Stepwise swaps in an antibody Fv against a DUF2470 domain-containing protein

Target, a DUF2470 domain-containing protein from a Gammaproteobacteria bacterium (possibly one domain of it): MKKLSEDDKDGIIEHMNSDHPDAVLLYLRHYAKLPLSESGVIVDVEENEIKVKATIRNKNSGELKNAMVVIPLIRRVETIKEAEHVMVEMFLAAKKALEV
Starting antibody Fv, VH and VL: VH: QVQLQQSDAELVKPGASVKISCKASGYTFTKYMLHWAKQKPEQGLEWIGYIITKKGTAKYNEKFKGKATLTADKSSSTAYMQLNSLTSEDSAVYFCKRSGPGHWGQGTTLTVSS VL: DIQMTQSPASLSVSVGETVTITCRASENIYIYLAWYQQKQGKSPQLLVYATDKLADGVPSRFSGSGSGTQYSLKINSLQSEDFGSYYCQHNFSLELTFGGGTRLEIK

Modelled complex:
């Protein structure tokens, strides 16, 4: 099976964190079911999942905490182009589901 | 605040090479790719490629493969673009741009003249 | 790859008029479109990102709209400082692609 190269993973990470941080936040809120997430930074991309360093507000104390969150992709991605399409599909689905 | 400071304008002869620098400040250099773009006088912007500053590897627009070489020096937070075998078609303003909306260098004018 | 067709190529208009610039993508770019203003001799300055979000400090007379393959920048009540060139740019992919530009000249 084809795999993303480490350079391709780095490119996807830097692109998503800089150009689409709002999408990363919606992935946390919708797919990870973390509605109190305030921000997220993708730290790893694999063919079937991403890892996100999330900043999450505690409901009771109001304190912000960091957590490492794994978010499955809706489809396996083996190329940058496939990742671009899956990432936008997941964003639009999350946006619709959260009515934002 | 994000700043990208490019090197001064260059006047060079056909056949020469030139190396344009882009010094970054105000952010963590290795967390963002840097793009380069070309703009000929009174014309639009053309993407040259990007460099993954973390590892120093680059991807190029096919049109610029063999013409441009992108490098980065993490210790000085500086990216470079070398242009080879210069012709008058290479006369343009060249910009570096960090990924994300906005974030442009001031541009470097290259004039190739015989 | 994705082609961006921007129109018109140039406009000559008076202060106070309303201007609309359009950009068509060869395929869906899913709202990932930015608009830049470029004054002669200067670098591009961000006006709008994600189709309709104004960059900090941009006057509210600027607005963006669109979806799918069709996007627009509108400038209401044009001011003398609005002359220059305007470019659309998608950031859907890791590669950057720009529209051909619109030169806005003030009568």
């Amino acid at each position: 099976m084809k795999k993303l190269s480490e350079d391709d993973k780095d490119g996807i990470i830097e692109h998503m964190n800089s150009d689409h941080p709002d999408a990363v936040l919606l992935y946390l809120r919708h797919y990870a079911k973390l509605p109190l997430s305030e921000s997220g930074v993708i730290v790893d991309v694999e063919e079937n999942e991403i890892k996100v360093k999330a900043t999450i507000r505690n409901k009771n104390s109001g304190e912000l905490k960091n957590a490492m969150v794994v978010i499955p992709l809706i489809r396996r991605v083996e190329t940058i182009k496939e990742a671009e399409h899956v990432m936008v599909e997941m964003f639009l689905a999350a946006k619709k589901a959260l009515e934002v | 605040q994000v700043q990208l400071q490019q090197s001064d304008a260059e006047l060079v002869k056909p056949g020469a090479s030139v190396k344009i620098s882009c010094k970054a400040s105000g952010y963590t250099f290795t967390k963002y790719m840097l793009h380069w773009a070309k703009q000929k006088p009174e014309q639009g912007l053309e993407w040259i490629g990007y460099i993954i500053t973390k590892k120093g590897t680059a991807k190029y627009n096919e049109k610029f493969k063999g013409k441009a070489t992108l490098t980065a020096d993490k210790s000085s937070s500086t990216a470079y673009m070398q242009l080879n075998s210069l012709t008058s078609e290479d006369s343009a303003v060249y910009f570096c741009k960090r990924s994300g909306p906005g974030h442009w260098g001031q541009g470097t004018t290259l004039t190739v003249s015989s | 790859d994705i082609q961006m067709t921007q129109s018109p190529a140039s406009l000559s208009v008076s202060v106070g008029e309303t201007v609309t610039i359009t950009c068509r993508a060869s395929e869906n770019i899913y709202i990932y479109l930015a608009w830049y203003q470029q004054k002669q001799g200067k670098s591009p300055q961000l006006l709008v990102y994600a189709t309709d979000k104004l960059a900090d400090g941009v006057p509210s007379r600027f607005s963006g709209s669109g979806s799918g393959t069709q996007y627009s920048l509108k400038i209401n009540s044009l001011q003398s400082e609005d002359f220059g060139s305007y470019y659309c740019q998608h950031n859907f992919s890791l590669e950057l692609t720009f529209g051909g530009g619109t030169r806005l000249e003030i009568k």

Residues are numbered sequentially along each chain shown, so antibody numbers may differ from standard schemes. The structures and the binding effects described here are all computed, plausible perhaps, but not measured.

The site is mostly helical. One stretch of the target, from Glu6 to His20, offers acidic residues (Asp7, Asp10, Glu14, Asp19) alongside Gly11, His15 and Ser18. A second, from Ile80 to Lys95, mixes greasy residues (Ile80, Val88, Phe91, Leu92) with charged ones (Lys81, Glu84, Lys95). In the starting model, VH lies mainly over the first stretch: Lys54 and Lys55 form salt bridges with target Asp10, Thr57 hydrogen-bonds to Asp7, and Met33 sits against Gly11 and His15. VL reaches both stretches, with Tyr30 against Val88 and Leu92, and Leu94 among Gly11, His15, Ile80 and Glu84. Each step below changes the parent, meaning the best design so far, and is compared with it.

The first step is VL Ser93Arg, in CDR-L3. The modified design ranks better in the predictions and becomes the parent. Ser93 only grazes target His15 and Glu84. Arg93 forms a salt bridge with Glu84 and lies against both Glu84 and Lys81. The nearby lysine carries the same charge, which should count against the swap, but the new attraction to Glu84 probably outweighs it.

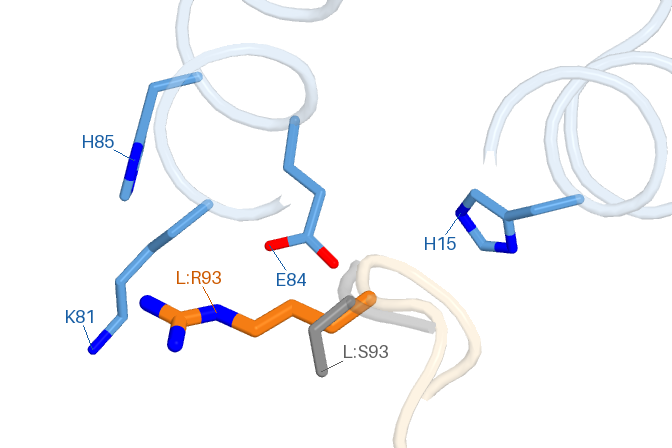
VL Ser93Arg, with the old side chain in gray, the new one in orange and target residues, including Lys81 and Glu84, in blue. Dashes in these pictures mark polar contacts in a single prediction; the discussion ignores those that don't recur across predictions.

Next comes VH Pro101Lys, in CDR-H3. Predicted affinity decreases, and the parent stays. Pro101 has only slight contact with target Ser18 and Asp19, and Lys101 finds no lasting partner at all, despite the acidic residue close by. Elsewhere, VL Asn91 no longer packs against Asp19, though its backbone gains a hydrogen bond to His15, while the one from the Phe92 backbone to His15 is lost. A long, charged side chain with no partner likely brings little benefit here.

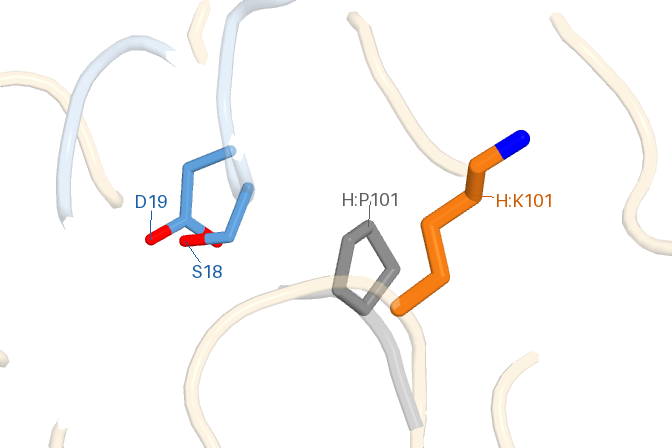
VH Pro101Lys, drawn with target Ser18 and Asp19.

VH Ile52Glu, in CDR-H2, is predicted to be strongly deleterious, and the parent is kept. Ile52 rests on target Gly11, with Asp10 and Glu14 in the same neighborhood. For Glu52 the model gives no placement reliable enough to read contacts from. The likely reason is charge: a greasy side chain is replaced by a negative one on an acidic patch.

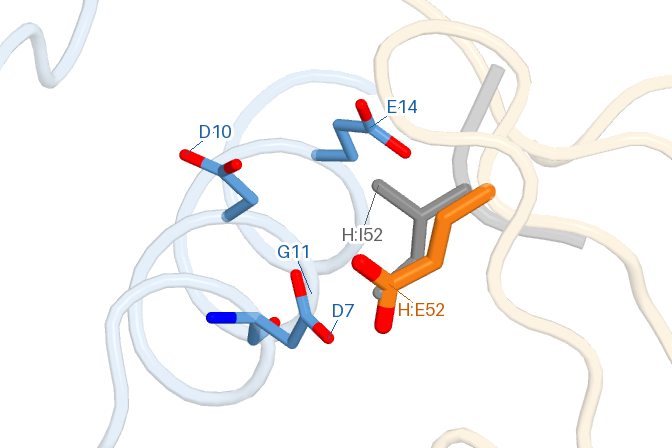
VH Ile52Glu, drawn with target Asp7, Asp10, Gly11 and Glu14.

In CDR-H1, the step is VH Met33Tyr. It ranks worse in the predictions and is not carried forward. Met33 packs against target Gly11, Glu14 and His15, and its backbone hydrogen-bonds to Glu14. Tyr33 keeps that backbone bond and adds hydrogen bonds to His15 and Asp19, but gives up Gly11. At the same time, VL Leu94 loses its packing on Ile80 and Glu84. The bulkier, more polar ring may cost more in packing than its new hydrogen bonds return.

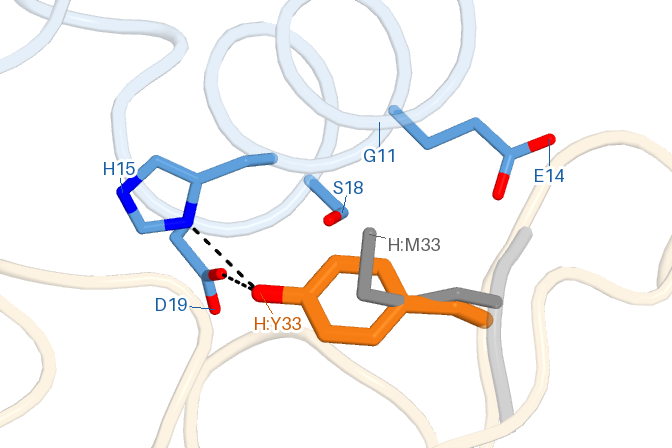
VH Met33Tyr, drawn with target residues including Gly11, Glu14, His15 and Asp19.

The following step turns to CDR-L1 with VL Tyr32Arg. Predicted affinity increases, and this design is the new parent. Tyr32 packs on target His20 and Phe91. Arg32 stays against His20 and adds a hydrogen bond to it, but leaves Phe91, which neighboring VL Ile31 also stops touching. The gain therefore comes despite lost greasy contact, perhaps because a long polar side chain suits His20 better than an aromatic ring.

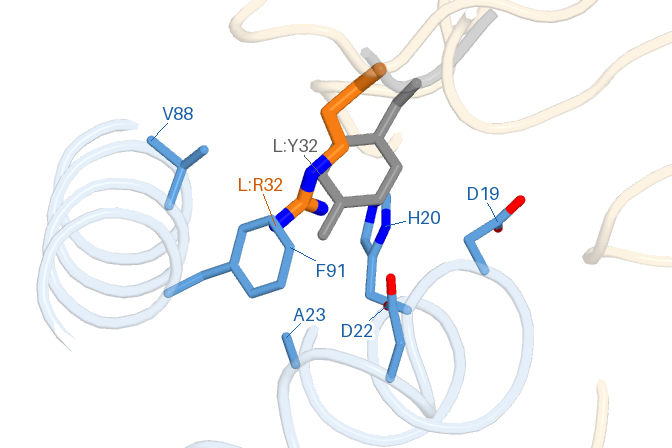
VL Tyr32Arg, drawn with target residues including His20, Val88 and Phe91.

VL Leu94Thr, in CDR-L3, ranks worse than the parent by prediction, so the parent stands. Leu94 fills a spot lined by target Gly11, His15, Ile80 and Glu84, and its backbone hydrogen-bonds to Glu84. That backbone bond survives in Thr94, but the side chain now packs only on His15. VH Ile52 and Lys55 pick up some packing on Asp10 and Glu14, evidently not enough to compensate. The smaller, more polar threonine probably fills this greasy spot poorly.

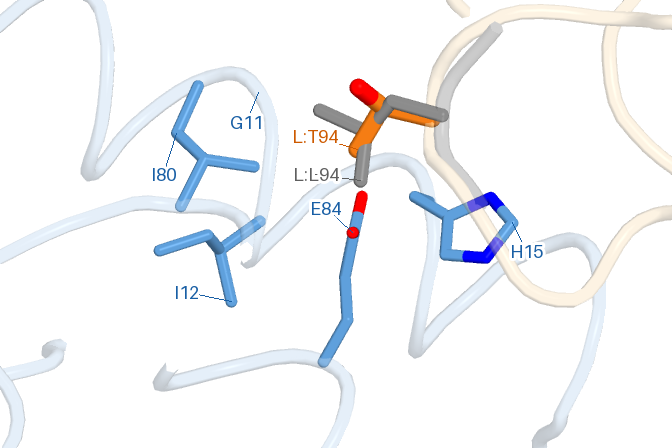
VL Leu94Thr, drawn with target residues including Gly11, His15, Ile80 and Glu84.

Two swaps arrive together in the next step: VH Tyr32His in CDR-H1 and VL Thr51Ala in CDR-L2. The pair is predicted to be neutral, and the parent is unchanged. VH Tyr32 packs on target Ser18, whereas His32 hydrogen-bonds to it. VL residue 51 has no lasting contact with the target as either threonine or alanine. One modest contact seems to have replaced another in VH, although the pair cannot show what each swap does alone.

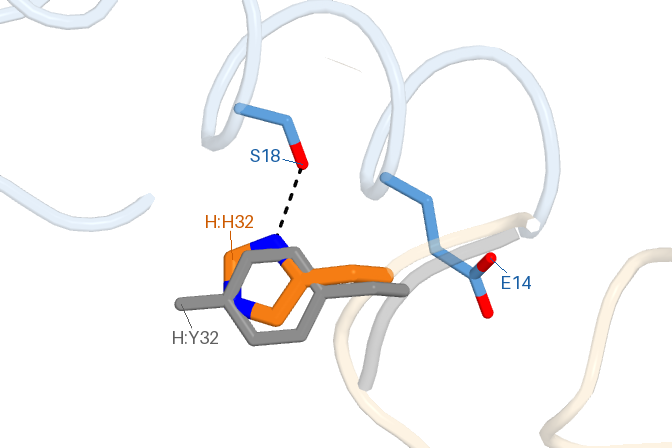
VH Tyr32His, drawn with target Glu14 and Ser18.

VH Ser99Gly, in CDR-H3, leaves predicted affinity about where it was, and the parent is retained. Ser99 hydrogen-bonds to target Ser18. Gly99 has no side chain to do so and makes only marginal contact with Ser18 and Asp19. Elsewhere, VH Ile52 and Lys55 gain packing on Asp10 and Glu14, which may offset the missing bond. That bond, at least, does not appear to be essential in the model.

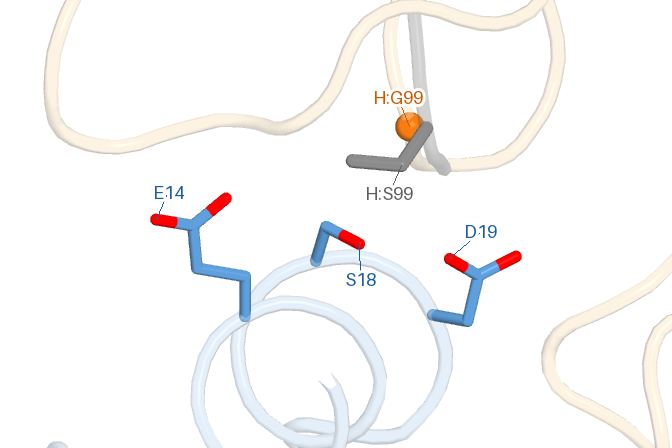
VH Ser99Gly, drawn with target Glu14, Ser18 and Asp19.

Back in CDR-L3, VL Asn91Asp is predicted to be deleterious, and the parent holds. Asn91 hydrogen-bonds to target Asp19 and packs on it, while its backbone bonds to His15 and His20. Asp91 keeps the backbone bond to His20 but loses the one to His15 and both contacts with Asp19. The two side chains are almost the same size, so the likely difference is charge: a negative group now faces another negative group.

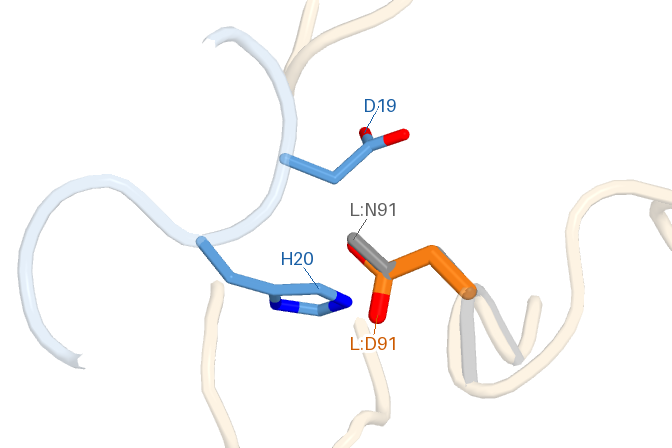
VL Asn91Asp, drawn with target Asp19 and His20.

VL Tyr30Phe, in CDR-L1, ranks about level with the parent in the predictions and is not adopted. Tyr30 packs on target Val88 and Leu92; Phe30 stays on Val88 and touches His85 in place of Leu92. No hydrogen bond from the tyrosine is seen in the parent, so it is reasonable that removing its hydroxyl changes little. The aromatic ring is common to both.

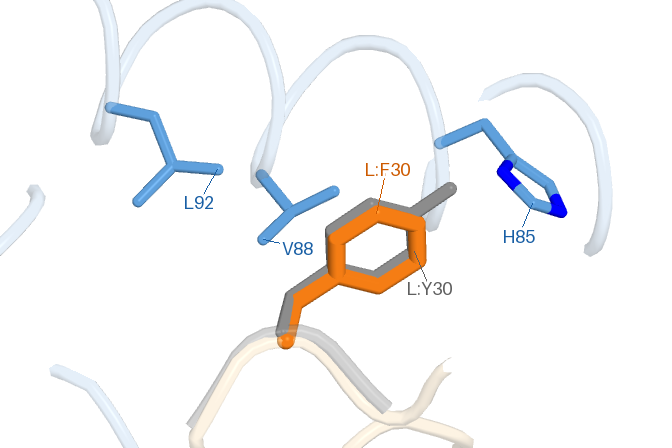
VL Tyr30Phe, drawn with target His85, Val88 and Leu92.

Two CDR-L3 swaps are then made at once, VL Asn91Asp/Leu94Thr. Predicted affinity drops sharply, and the parent remains. Asp91 keeps its backbone bonds to target His15 and His20, but sits near Asp19 with like charge and without the former hydrogen bond. Thr94 adds a hydrogen bond to Glu84, yet loses the packing on Gly11, Ile80 and Glu84. The salt bridge from VH Lys54 to Asp10 also disappears. Each swap alone was already predicted to be unfavorable, so the larger fall fits two weaknesses adding up.

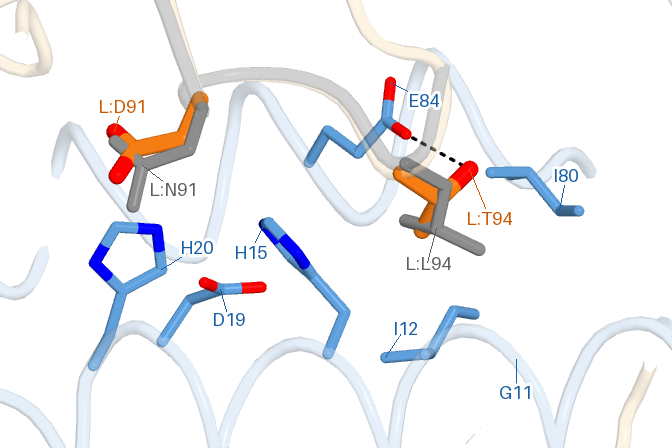
VL Asn91Asp/Leu94Thr, drawn with target residues including His15, Asp19, Ile80 and Glu84.

Position 94 is then enlarged, with VL Leu94Phe. The result ranks worse by prediction, and the parent is kept. Phe94 holds every target contact of Leu94, including the backbone bond to Glu84, and adds Ile12. VH Met33, however, no longer packs on His15. On a simple tally of contacts the drop is unexplained; one possibility is that the larger ring crowds its surroundings.

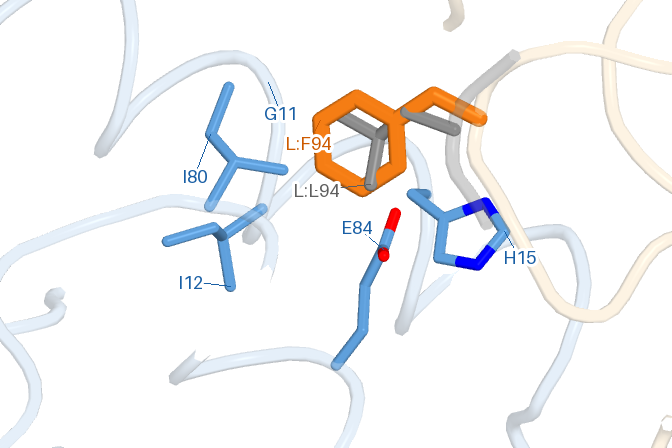
VL Leu94Phe, drawn with target Gly11, Ile12, His15, Ile80 and Glu84.

The next step pairs two CDR-H1 and CDR-L1 swaps, VH Tyr32Phe and VL Ile31Arg. Together they are predicted to be beneficial, and the design carrying both becomes the parent. VH Phe32 packs on target Ser18 just as Tyr32 did. VL Ile31 lies only loosely by Phe91 and Lys95, and Arg31 ends up near Lys95, a like charge that should not help by itself. The contacts do not account for the gain, and the credit cannot be divided between the two.

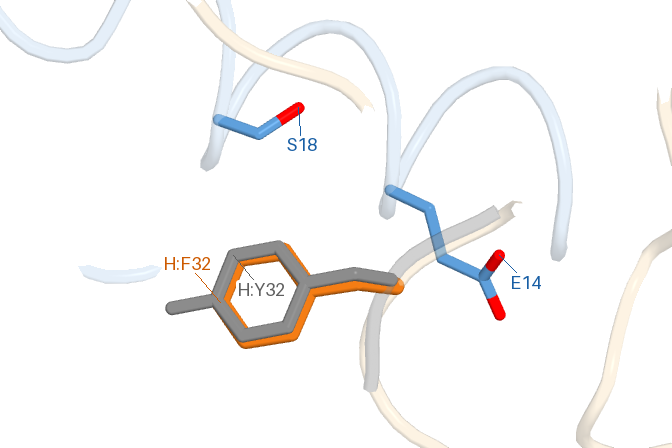
VH Tyr32Phe, drawn with target Glu14 and Ser18.

VH Phe32Met revisits CDR-H1. It is predicted to be neutral, so Phe32 stays in the parent. Both side chains pack on target Ser18, and no other contact changes. Both are also greasy and fairly large, which may be all this position asks for.

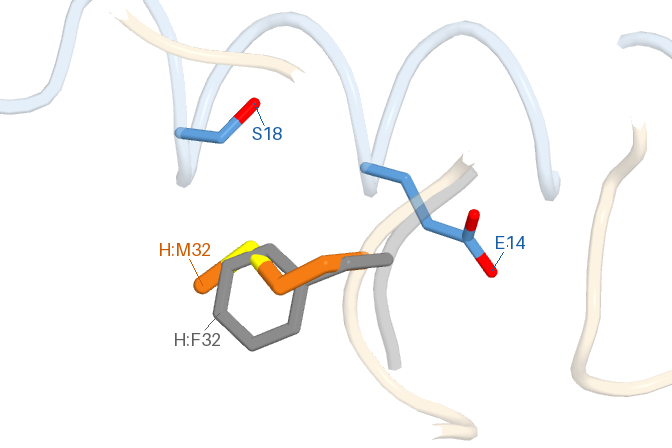
VH Phe32Met, drawn with target Glu14 and Ser18.

VL Arg32Ser, in CDR-L1, ranks far worse in the predictions, and the parent is retained. Arg32 hydrogen-bonds to target His20 and packs on both His20 and Val88. Ser32 barely reaches His20 and leaves Val88 altogether. Serine is probably too short to replace what arginine does here.

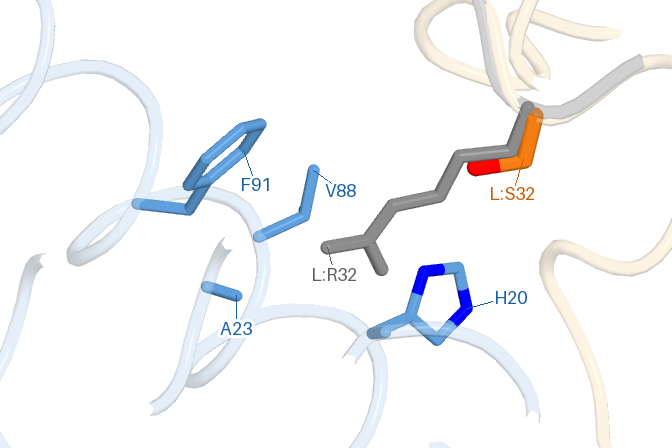
VL Arg32Ser, drawn with target residues including His20, Val88 and Phe91.

The overall best is thus the design with VH Tyr32Phe and VL Ile31Arg/Tyr32Arg/Ser93Arg, which ranks far better than the start in the predictions, with a confidently modelled interface.

Best design, VH and VL: VH: QVQLQQSDAELVKPGASVKISCKASGYTFTKFMLHWAKQKPEQGLEWIGYIITKKGTAKYNEKFKGKATLTADKSSSTAYMQLNSLTSEDSAVYFCKRSGPGHWGQGTTLTVSS VL: DIQMTQSPASLSVSVGETVTITCRASENIYRRLAWYQQKQGKSPQLLVYATDKLADGVPSRFSGSGSGTQYSLKINSLQSEDFGSYYCQHNFRLELTFGGGTRLEIK

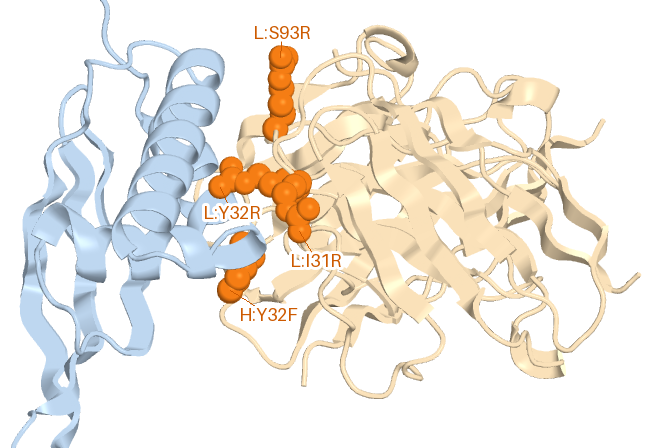
The whole final complex, with the target in pale blue, the binder in pale orange and the side chains that differ from the start as orange spheres.

What does this target want from a binder? In VL, the predictions favor a long, positively charged side chain at 93, where arginine can pair with target Glu84, and arginine at 32, where it reaches His20; tyrosine ranks lower there and serine much lower. Position 94 favors leucine, with threonine and phenylalanine both ranking worse, so a greasy side chain of middling size looks best among Gly11, His15, Ile80 and Glu84. Position 91 favors neutral asparagine beside Asp19, and an aromatic ring serves at 30, with or without its hydroxyl.

In VH, Met33 is preferred to tyrosine, and position 32 tolerates phenylalanine or methionine against Ser18. Lys54 and Lys55 pair with Asp10 in the final model, though neither was varied. Arginine at VL 31 remains an open question, since it was tested only alongside VH Tyr32Phe.

The predictions advise against placing negative charge near the target's acidic residues, as with glutamate at VH 52 or aspartate at VL 91. They also give no support to a lysine at VH 101, where it finds no partner. An added charge seems most promising where an opposite charge or a polar partner is within reach.